# Shaping a nanobody against a DUF4325 domain

The target is a DUF4325 domain-containing protein from Leptotrichiaceae, possibly just one domain of it. The site combines helical surface with neighbouring loops.

Target sequence: MEINVKELIKTEFAIKAEKGEILHKELEKGIKKNEEIVLDFSGIEASTTRFFNVSIGKLYGEFSEETIDNIKINNANEVVANQIEVSKNGSKIFYSSK

Starting nanobody: QVQLQESGGGLVQPGGSLRLSCAASGSISIAYLSGWYRQVPGKERELVATINSNGVTYFADSARGRFTISRGNAKNTVYLQMNNLKPEDTAVYYCWSVGEYADEDITWGQGTQVTVSS

Computed backbone of the complex, before any changes:
Amino acid sequence: MEINVKELIKTEFAIKAEKGEILHKELEKGIKKNEEIVLDFSGIEASTTRFFNVSIGKLYGEFSEETIDNIKINNANEVVANQIEVSKNGSKIFYSSK
Amino acid sequence: QVQLQESGGGLVQPGGSLRLSCAASGSISIAYLSGWYRQVPGKERELVATINSNGVTYFADSARGRFTISRGNAKNTVYLQMNNLKPEDTAVYYCWSVGEYADEDITWGQGTQVTVSS
Repeated sequence: MEINVKELIKTEFAIKAEKGEILHKELEKGIKKNEEIVLDFSGIEASTTRFFNVSIGKLYGEFSEETIDNIKINNANEVVANQIEVSKNGSKIFYSSK
Repeated sequence: QVQLQESGGGLVQPGGSLRLSCAASGSISIAYLSGWYRQVPGKERELVATINSNGVTYFADSARGRFTISRGNAKNTVYLQMNNLKPEDTAVYYCWSVGEYADEDITWGQGTQVTVSS
């Protein structure tokens, strides 16, 4: 399963929580079908850690860390990539009590 | 009302330098996520540079190695230092910022003209 994030959320701005929910639902579907997931961030120009907390971070409350950490990230610029890692690390801590 | 104000644009010769400033006012903060776009009339906007709260930066390939981005949090201001300017850097430069709150959209500046010509 390859997801072009810009095409999915219909904007180059991965900022709003509602756009994060759109991505979250697609990731849930792919994980539940046991598909290998590749996220393509081509054309995403700005993003927030909050967007990633909603889209990727919430998955740590639903699935194993190994499953989530196997999601492949392509074409994220340096700032976007940093924001993804901050979100993943914070979410692992937040959900670790489960 | 103007919430992001750019300054420092102008006419410069090829090889010259300019420093753009973007001062935020009111409740707008540049400290979480901000950066610069540029637009040549008749063309799509181009992302030039981004800086986040951790100080991580991104530069478009056209700017990498020639431009630097920084901020002065006490002055609520983001800067773009542009060195070794080329005619193809001629554009209107817009600063932008995104706040930390969930529902916040991008805030855009009004733009400042940069012209690189002999």

Numbering runs sequentially along each chain, without an antibody scheme. Residues are the binder's unless marked as the target's. All structures and outcomes are model predictions, so experiments might disagree. Each design is built on and compared with the template, meaning the best sequence so far.

## CDR3 and CDR2 at the target's loops and helices

The first design changes Val98 to Arg and Ile106 to Thr. Predicted affinity falls far below the template's. Both original CDR3 residues rest against target Ile15, and Ile106 also meets target Phe13. The variant has no reliable docked structure, but polar side chains plausibly suit this greasy patch poorly.

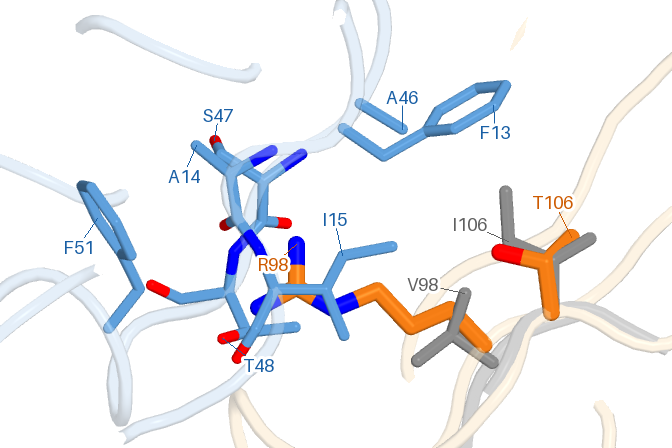
Val98 to Arg and Ile106 to Thr, overlaid on the template's pose near target Phe13 and Ile15, with old side chains gray, new ones orange and target residues blue. These views use one predicted model apiece and draw its polar contacts as dashes; some don't hold up in repeat predictions, and the text doesn't count them.

With Asn54 to Ile and Thr57 to Ile in CDR2, the modelled interaction suffers. Ile54 cannot make the asparagine's hydrogen bond to target Asn82, and position 57 stays peripheral. Asn52 also loses its packing against target Val79, while Arg45 gains contact with target Phe13. The missing hydrogen bond may contribute.

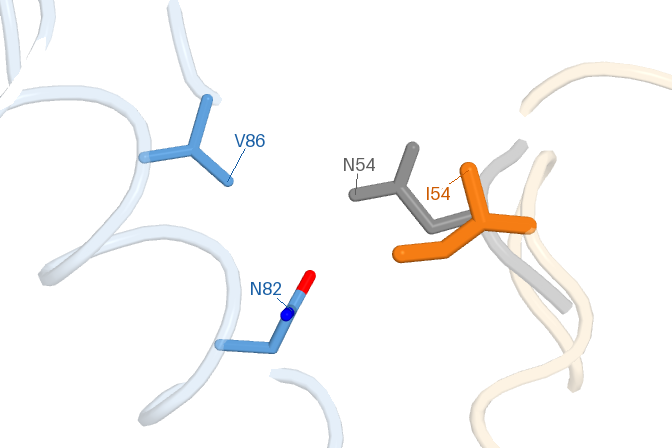
Asn54 to Ile beside target Asn82 and Val86.

For Tyr32 to Ser with Val56 to Pro, the computed verdict is strongly detrimental. In the template, Tyr32 lies against target Thr48 and hydrogen-bonds to the backbone of target Thr49, while Val56 nestles among target Glu78, Val79 and Asn82. No trustworthy pose emerges. Serine has less reach and proline constrains the backbone, so either could be responsible.

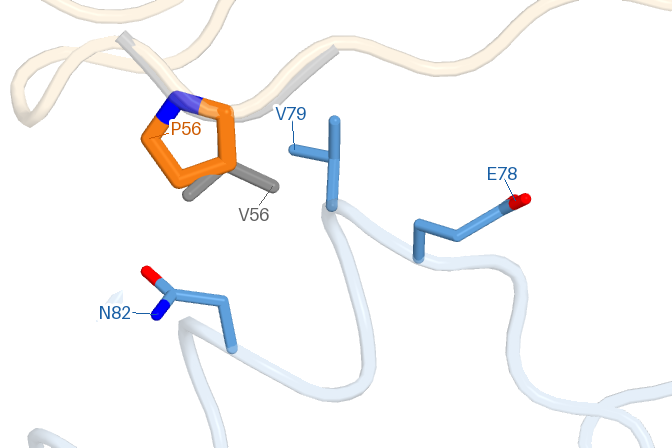
Val56 to Pro, overlaid on the template's pose near target Glu78, Val79 and Asn82.

Asn54 to Arg with Ala102 to Leu likely means worse binding. Arg54 reaches target Val86 but gives up the hydrogen bond to target Asn82. Leu102 loses alanine's contact with target Arg50, and Tyr58 slips off target Val79. Here the longer side chains seem to cost more than they add.

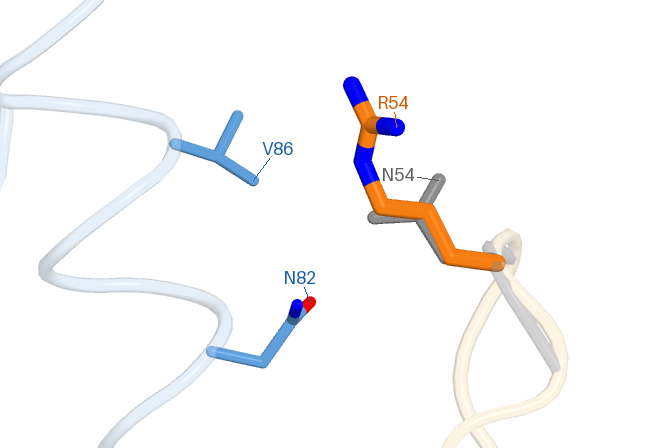
Asn54 to Arg near target Asn82 and Val86.

With Val56 to Arg and Tyr58 to Phe, the binder is predicted to underperform the template badly. The original pair covers target Val79, with Tyr58 also against target Asn77. The variant cannot be placed with confidence. A long, charged residue may fit poorly in valine's spot, though losing the tyrosine hydroxyl could matter too.

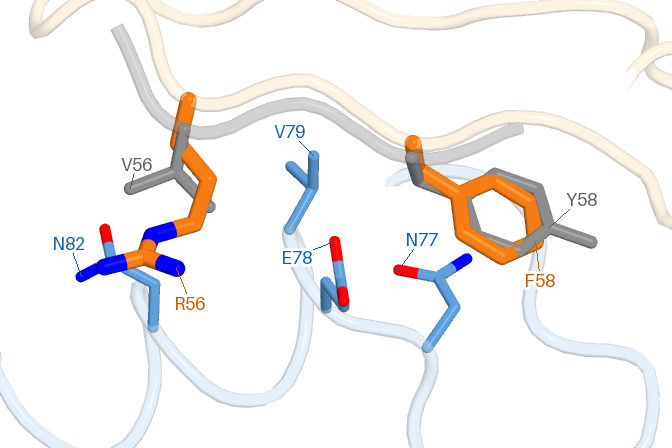
Val56 to Arg and Tyr58 to Phe near target Asn77, Glu78, Val79 and Asn82.

## Around the target's Thr48 to Arg50

After Val98 to Tyr and Glu100 to Trp, expected affinity stands below the template's. Tyr98 keeps the contact with target Ile15, adds target Thr48 and hydrogen-bonds to target Arg50. Trp100, however, only grazes that arginine, losing the bond made by Glu100's backbone. The new contacts apparently fail to compensate.

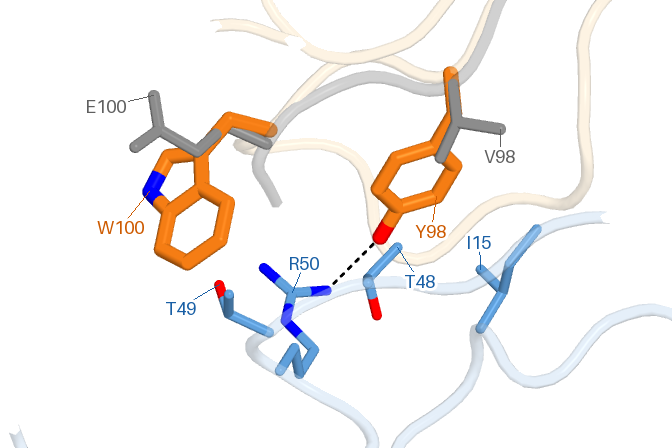
Val98 to Tyr and Glu100 to Trp near target Ile15, Thr48, Thr49 and Arg50.

With Leu33 to Ala and Glu104 to Thr, the predicted interaction suffers heavily. Leu33 brushes target Ala46 to Thr48, Val79 and Gln83, whereas alanine skims only target Ser47. Position 104 stays marginal, and Val98 and Asp103 actually gain contacts. This hardly explains so large a drop, though leucine may fill space or support CDR1.

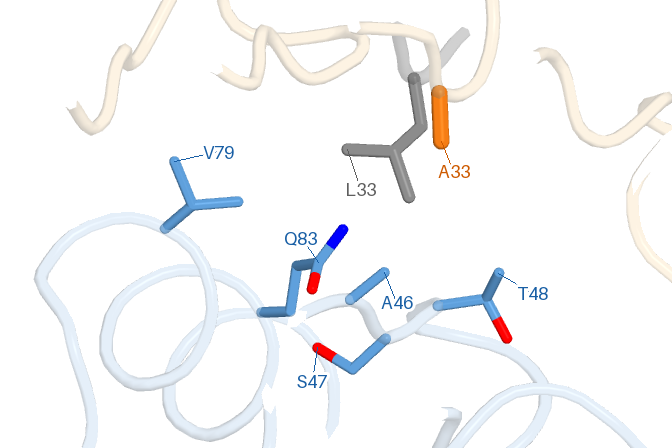
Leu33 to Ala near target Ala46, Ser47, Thr48, Val79 and Gln83.

Thr50 to Ile with Glu100 to Pro comes out as detrimental in the model. Ile50 still sits against target Val79, and Pro100 retains the backbone hydrogen bond to target Arg50. The contacts leave the decline unexplained.

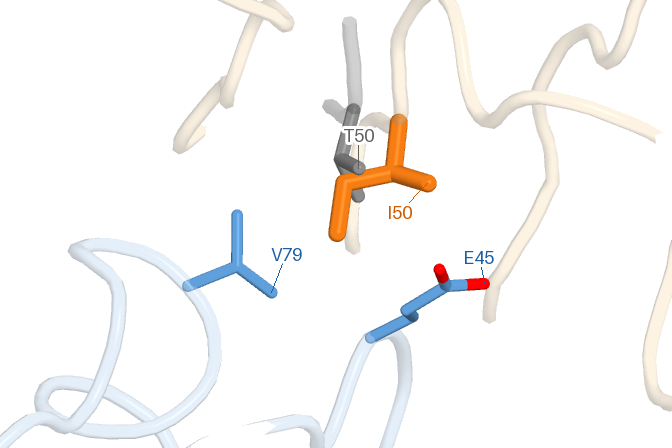
Thr50 to Ile near target Glu45 and Val79.

Tyr32 to Ser with Ser34 to Tyr likely means better binding, and this design becomes the template. Ser32 gives up tyrosine's contacts, and neither new CDR1 residue engages the target consistently. Instead, Val98 gains target Thr48, and Glu100 trades its earlier bond to target Arg50 for hydrogen bonds with the backbone of target Thr49. Relocating the aromatic ring may let CDR3 settle closer. Ser32 being tolerated here also casts suspicion on Pro56 in their earlier pairing.

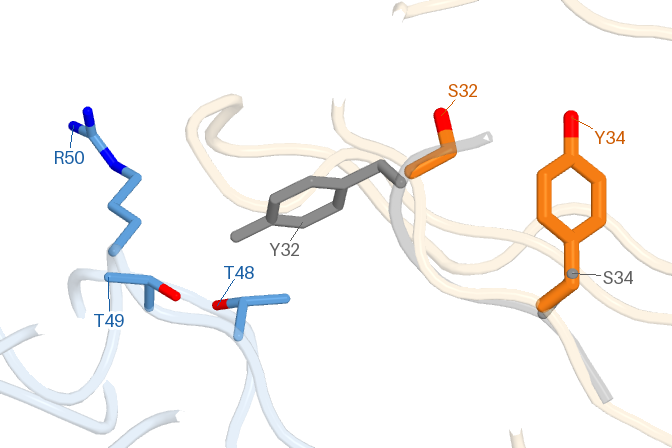
Tyr32 to Ser and Ser34 to Tyr near target Thr48, Thr49 and Arg50.

## Position 58 and the target's Asn77 to Val79

With Tyr58 to Ile and Asp105 to Thr, the binder is expected to fall far short of the new template. Ile58 keeps target Asn77 and Val79 and adds target Glu78. But salt bridges disappear: Asp105 and Asp103 with target Lys16, and Arg64 with target Glu78. Glu100 also leaves target Gln83. Neutral threonine cannot replace aspartate's charge, a plausible part of the cost.

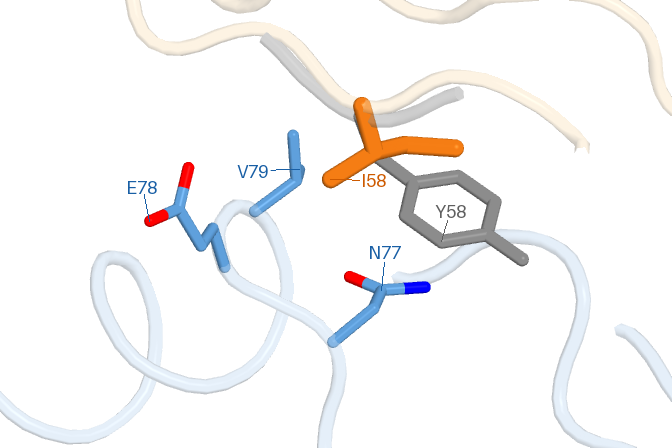
Tyr58 to Ile near target Asn77, Glu78 and Val79.

After Thr57 to Ser and Tyr58 to Gly, computed affinity sits far below the template's. Position 57 remains peripheral, while glycine has no side chain to cover target Asn77 and Val79. Further away, Glu100 loses its packing with target Gln83 and Trp108 with target Phe13, suggesting that the whole binder shifts.

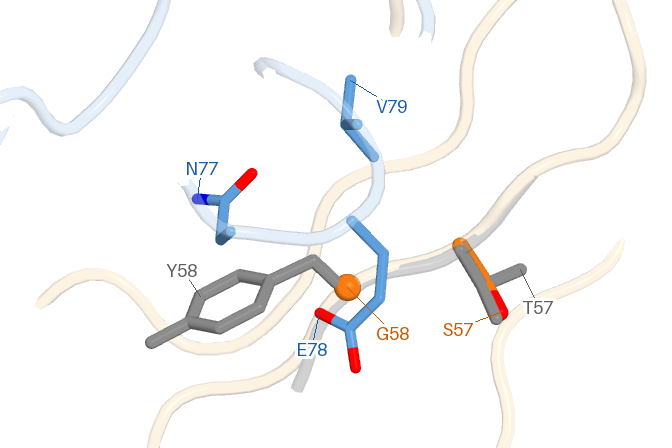
Thr57 to Ser and Tyr58 to Gly near target Asn77, Glu78 and Val79.

With Val56 to Pro and Tyr58 to Thr, the modelled interaction suffers severely. Both changes remove side chains that cover target Val79, and no dependable pose results. That echoes the earlier Pro56 design, although neither tests proline alone.

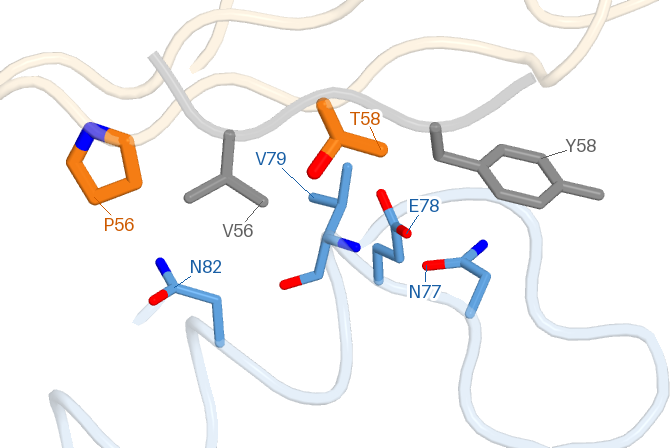
Val56 to Pro and Tyr58 to Thr near target Asn77, Glu78, Val79 and Asn82.

For Tyr58 to Trp with Ile106 to Tyr, the predicted verdict is strongly detrimental. Larger rings replace the residues facing target Asn77 and Val79 at one end and target Phe13 and Ile15 at the other. Crowding is conceivable, but the docking is too uncertain to tell.

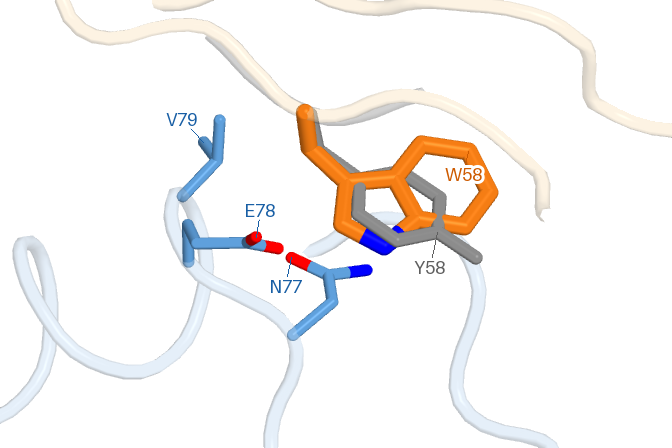
Tyr58 to Trp, overlaid on the template's pose near target Asn77, Glu78 and Val79.

## The middle of CDR3 and its flanks

Thr57 to Val with Glu100 to Asp likely means worse binding. Position 57 again contributes little. In this template, Glu100 bonds backbone to backbone with target Thr49 and Arg50, and also hydrogen-bonds to target Thr49 and Gln83. Asp100 merely brushes target Arg50. Tyr101 and Asp103 lose contacts while Leu33 and Glu104 gain some. Aspartate keeps the charge but is one carbon shorter, so reach probably matters.

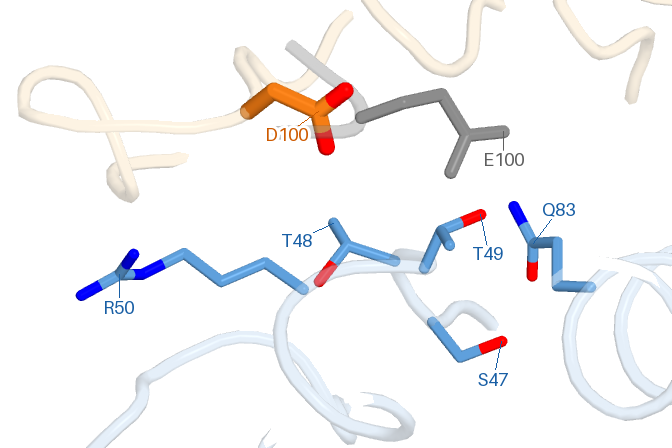
Glu100 to Asp near target Thr49, Arg50 and Gln83.

With Tyr58 to Trp and Tyr101 to Phe, the binder is predicted to underperform the template. Trp58 retains target Asn77 but not Val79, and Phe101 loses tyrosine's contact with target Thr49. The Asp103 salt bridge and Trp108's contact with target Phe13 also go. Since Trp58 can dock here, Tyr106 may have contributed to the earlier, larger loss.

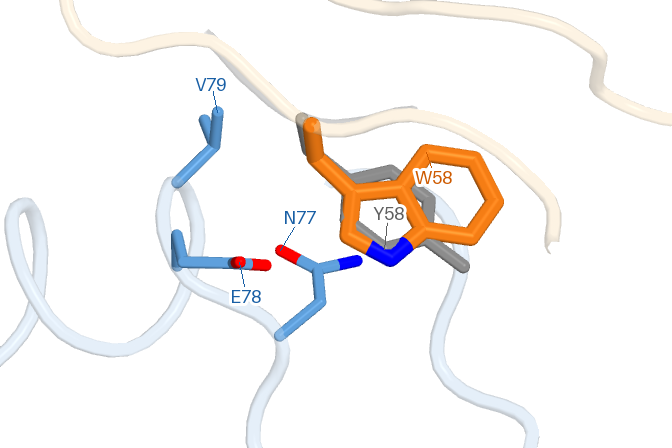
Tyr58 to Trp near target Asn77, Glu78 and Val79.

After Asn54 to Arg and Ile106 to Pro, predicted affinity stands above the template's, so both substitutions carry forward. Arg54 now preserves the hydrogen bond to target Asn82 while reaching target Val86. Pro106 only skims target Ile15, but Trp96 takes up contact with target Phe13 and Ile15, keeping that patch covered. This apparently outweighs losing Tyr37's packing against target Glu45 and the Asp103 salt bridge. Arg54 also appeared in a weaker design, so any benefit from it seems to depend on context.

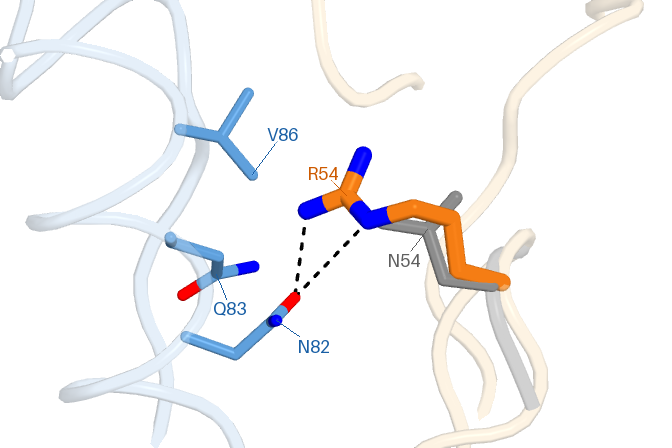
Asn54 to Arg near target Asn82, Gln83 and Val86.

With Tyr58 to Pro and Gly99 to Phe, the expected interaction suffers greatly. In the template, Tyr58 leans on target Asn77 and Gly99 lies just beside target Thr48. The variant finds no convincing pose. Proline could distort its strand, or phenylalanine could crowd the space that glycine leaves.

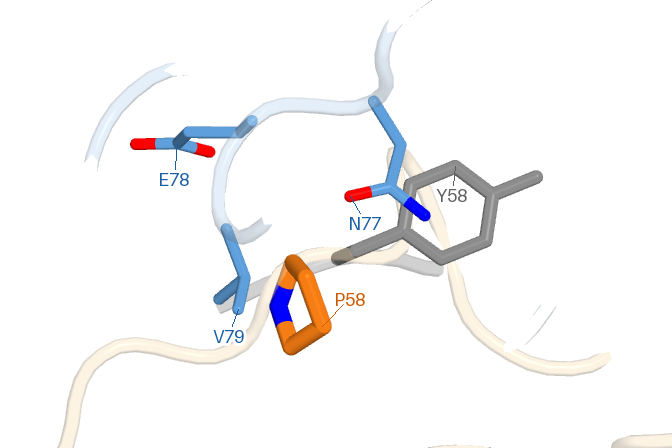
Tyr58 to Pro near target Asn77, Glu78 and Val79.

For Tyr58 to Ser with Asp103 to Pro, the computed verdict is strongly detrimental. Ser58 contacts target Asn77, Glu78 and Val79, but Pro103 loses aspartate's hydrogen bond to the backbone of target Ala17 and its packing with target Ala17 and Arg50. Val98 and Glu100 shed contacts too, suggesting a displaced CDR3.

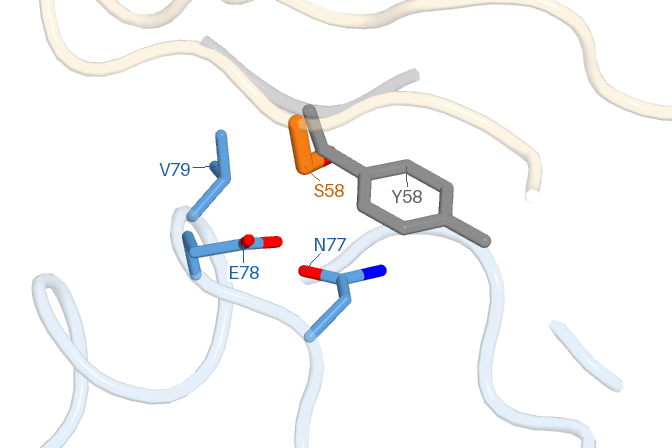
Tyr58 to Ser near target Asn77, Glu78 and Val79.

## What this target wants

The best design carries Tyr32 to Ser, Ser34 to Tyr, Asn54 to Arg and Ile106 to Pro. It is predicted to bind better than the start, with a confidently modelled interface.

Final nanobody: QVQLQESGGGLVQPGGSLRLSCAASGSISIASLYGWYRQVPGKERELVATINSRGVTYFADSARGRFTISRGNAKNTVYLQMNNLKPEDTAVYYCWSVGEYADEDPTWGQGTQVTVSS

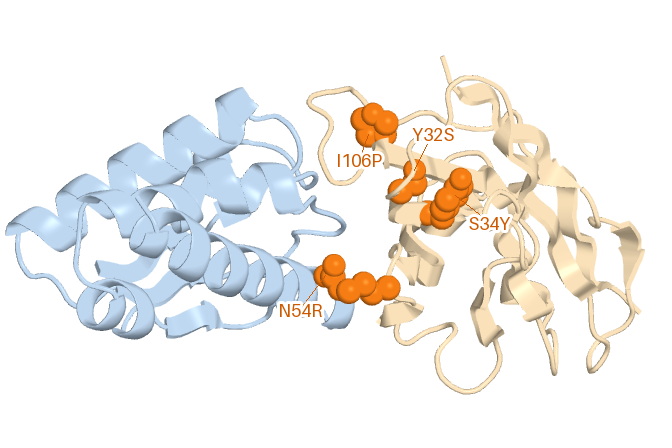
The final complex, with the target pale blue, the binder pale orange and side chains that differ from the start as orange spheres.

The predictions favor hydrophobic cover over target Phe13 and Ile15, shared by Trp96, Val98 and Tyr37. In the middle of CDR3, they favor full-length Glu100 hydrogen-bonding to target Thr49, Arg50 and Gln83, with Tyr101 against target Thr49 and Asp103 at target Ala17. Opposite charges pair at the edges: Asp105 with target Lys16, and Arg64 with target Glu78. Framework Tyr37 and Leu47 meet target Glu45.

On the CDR2 side, they favor hydrogen-bonding side chains at 52 and 54 for target Asn82, compact Val56 against target Val79, and Tyr58 beside target Asn77. In CDR1, Ser32 and Tyr34 appear to help indirectly, as a pair.

Substitutions always came in twos, so individual blame remains an inference. Still, every design replacing Val56, Tyr58, Val98 or Glu100 is predicted to bind worse. The predictions argue against changing those residues, trimming Leu33, adding bulk at Gly99 or removing the acids at 103 and 105.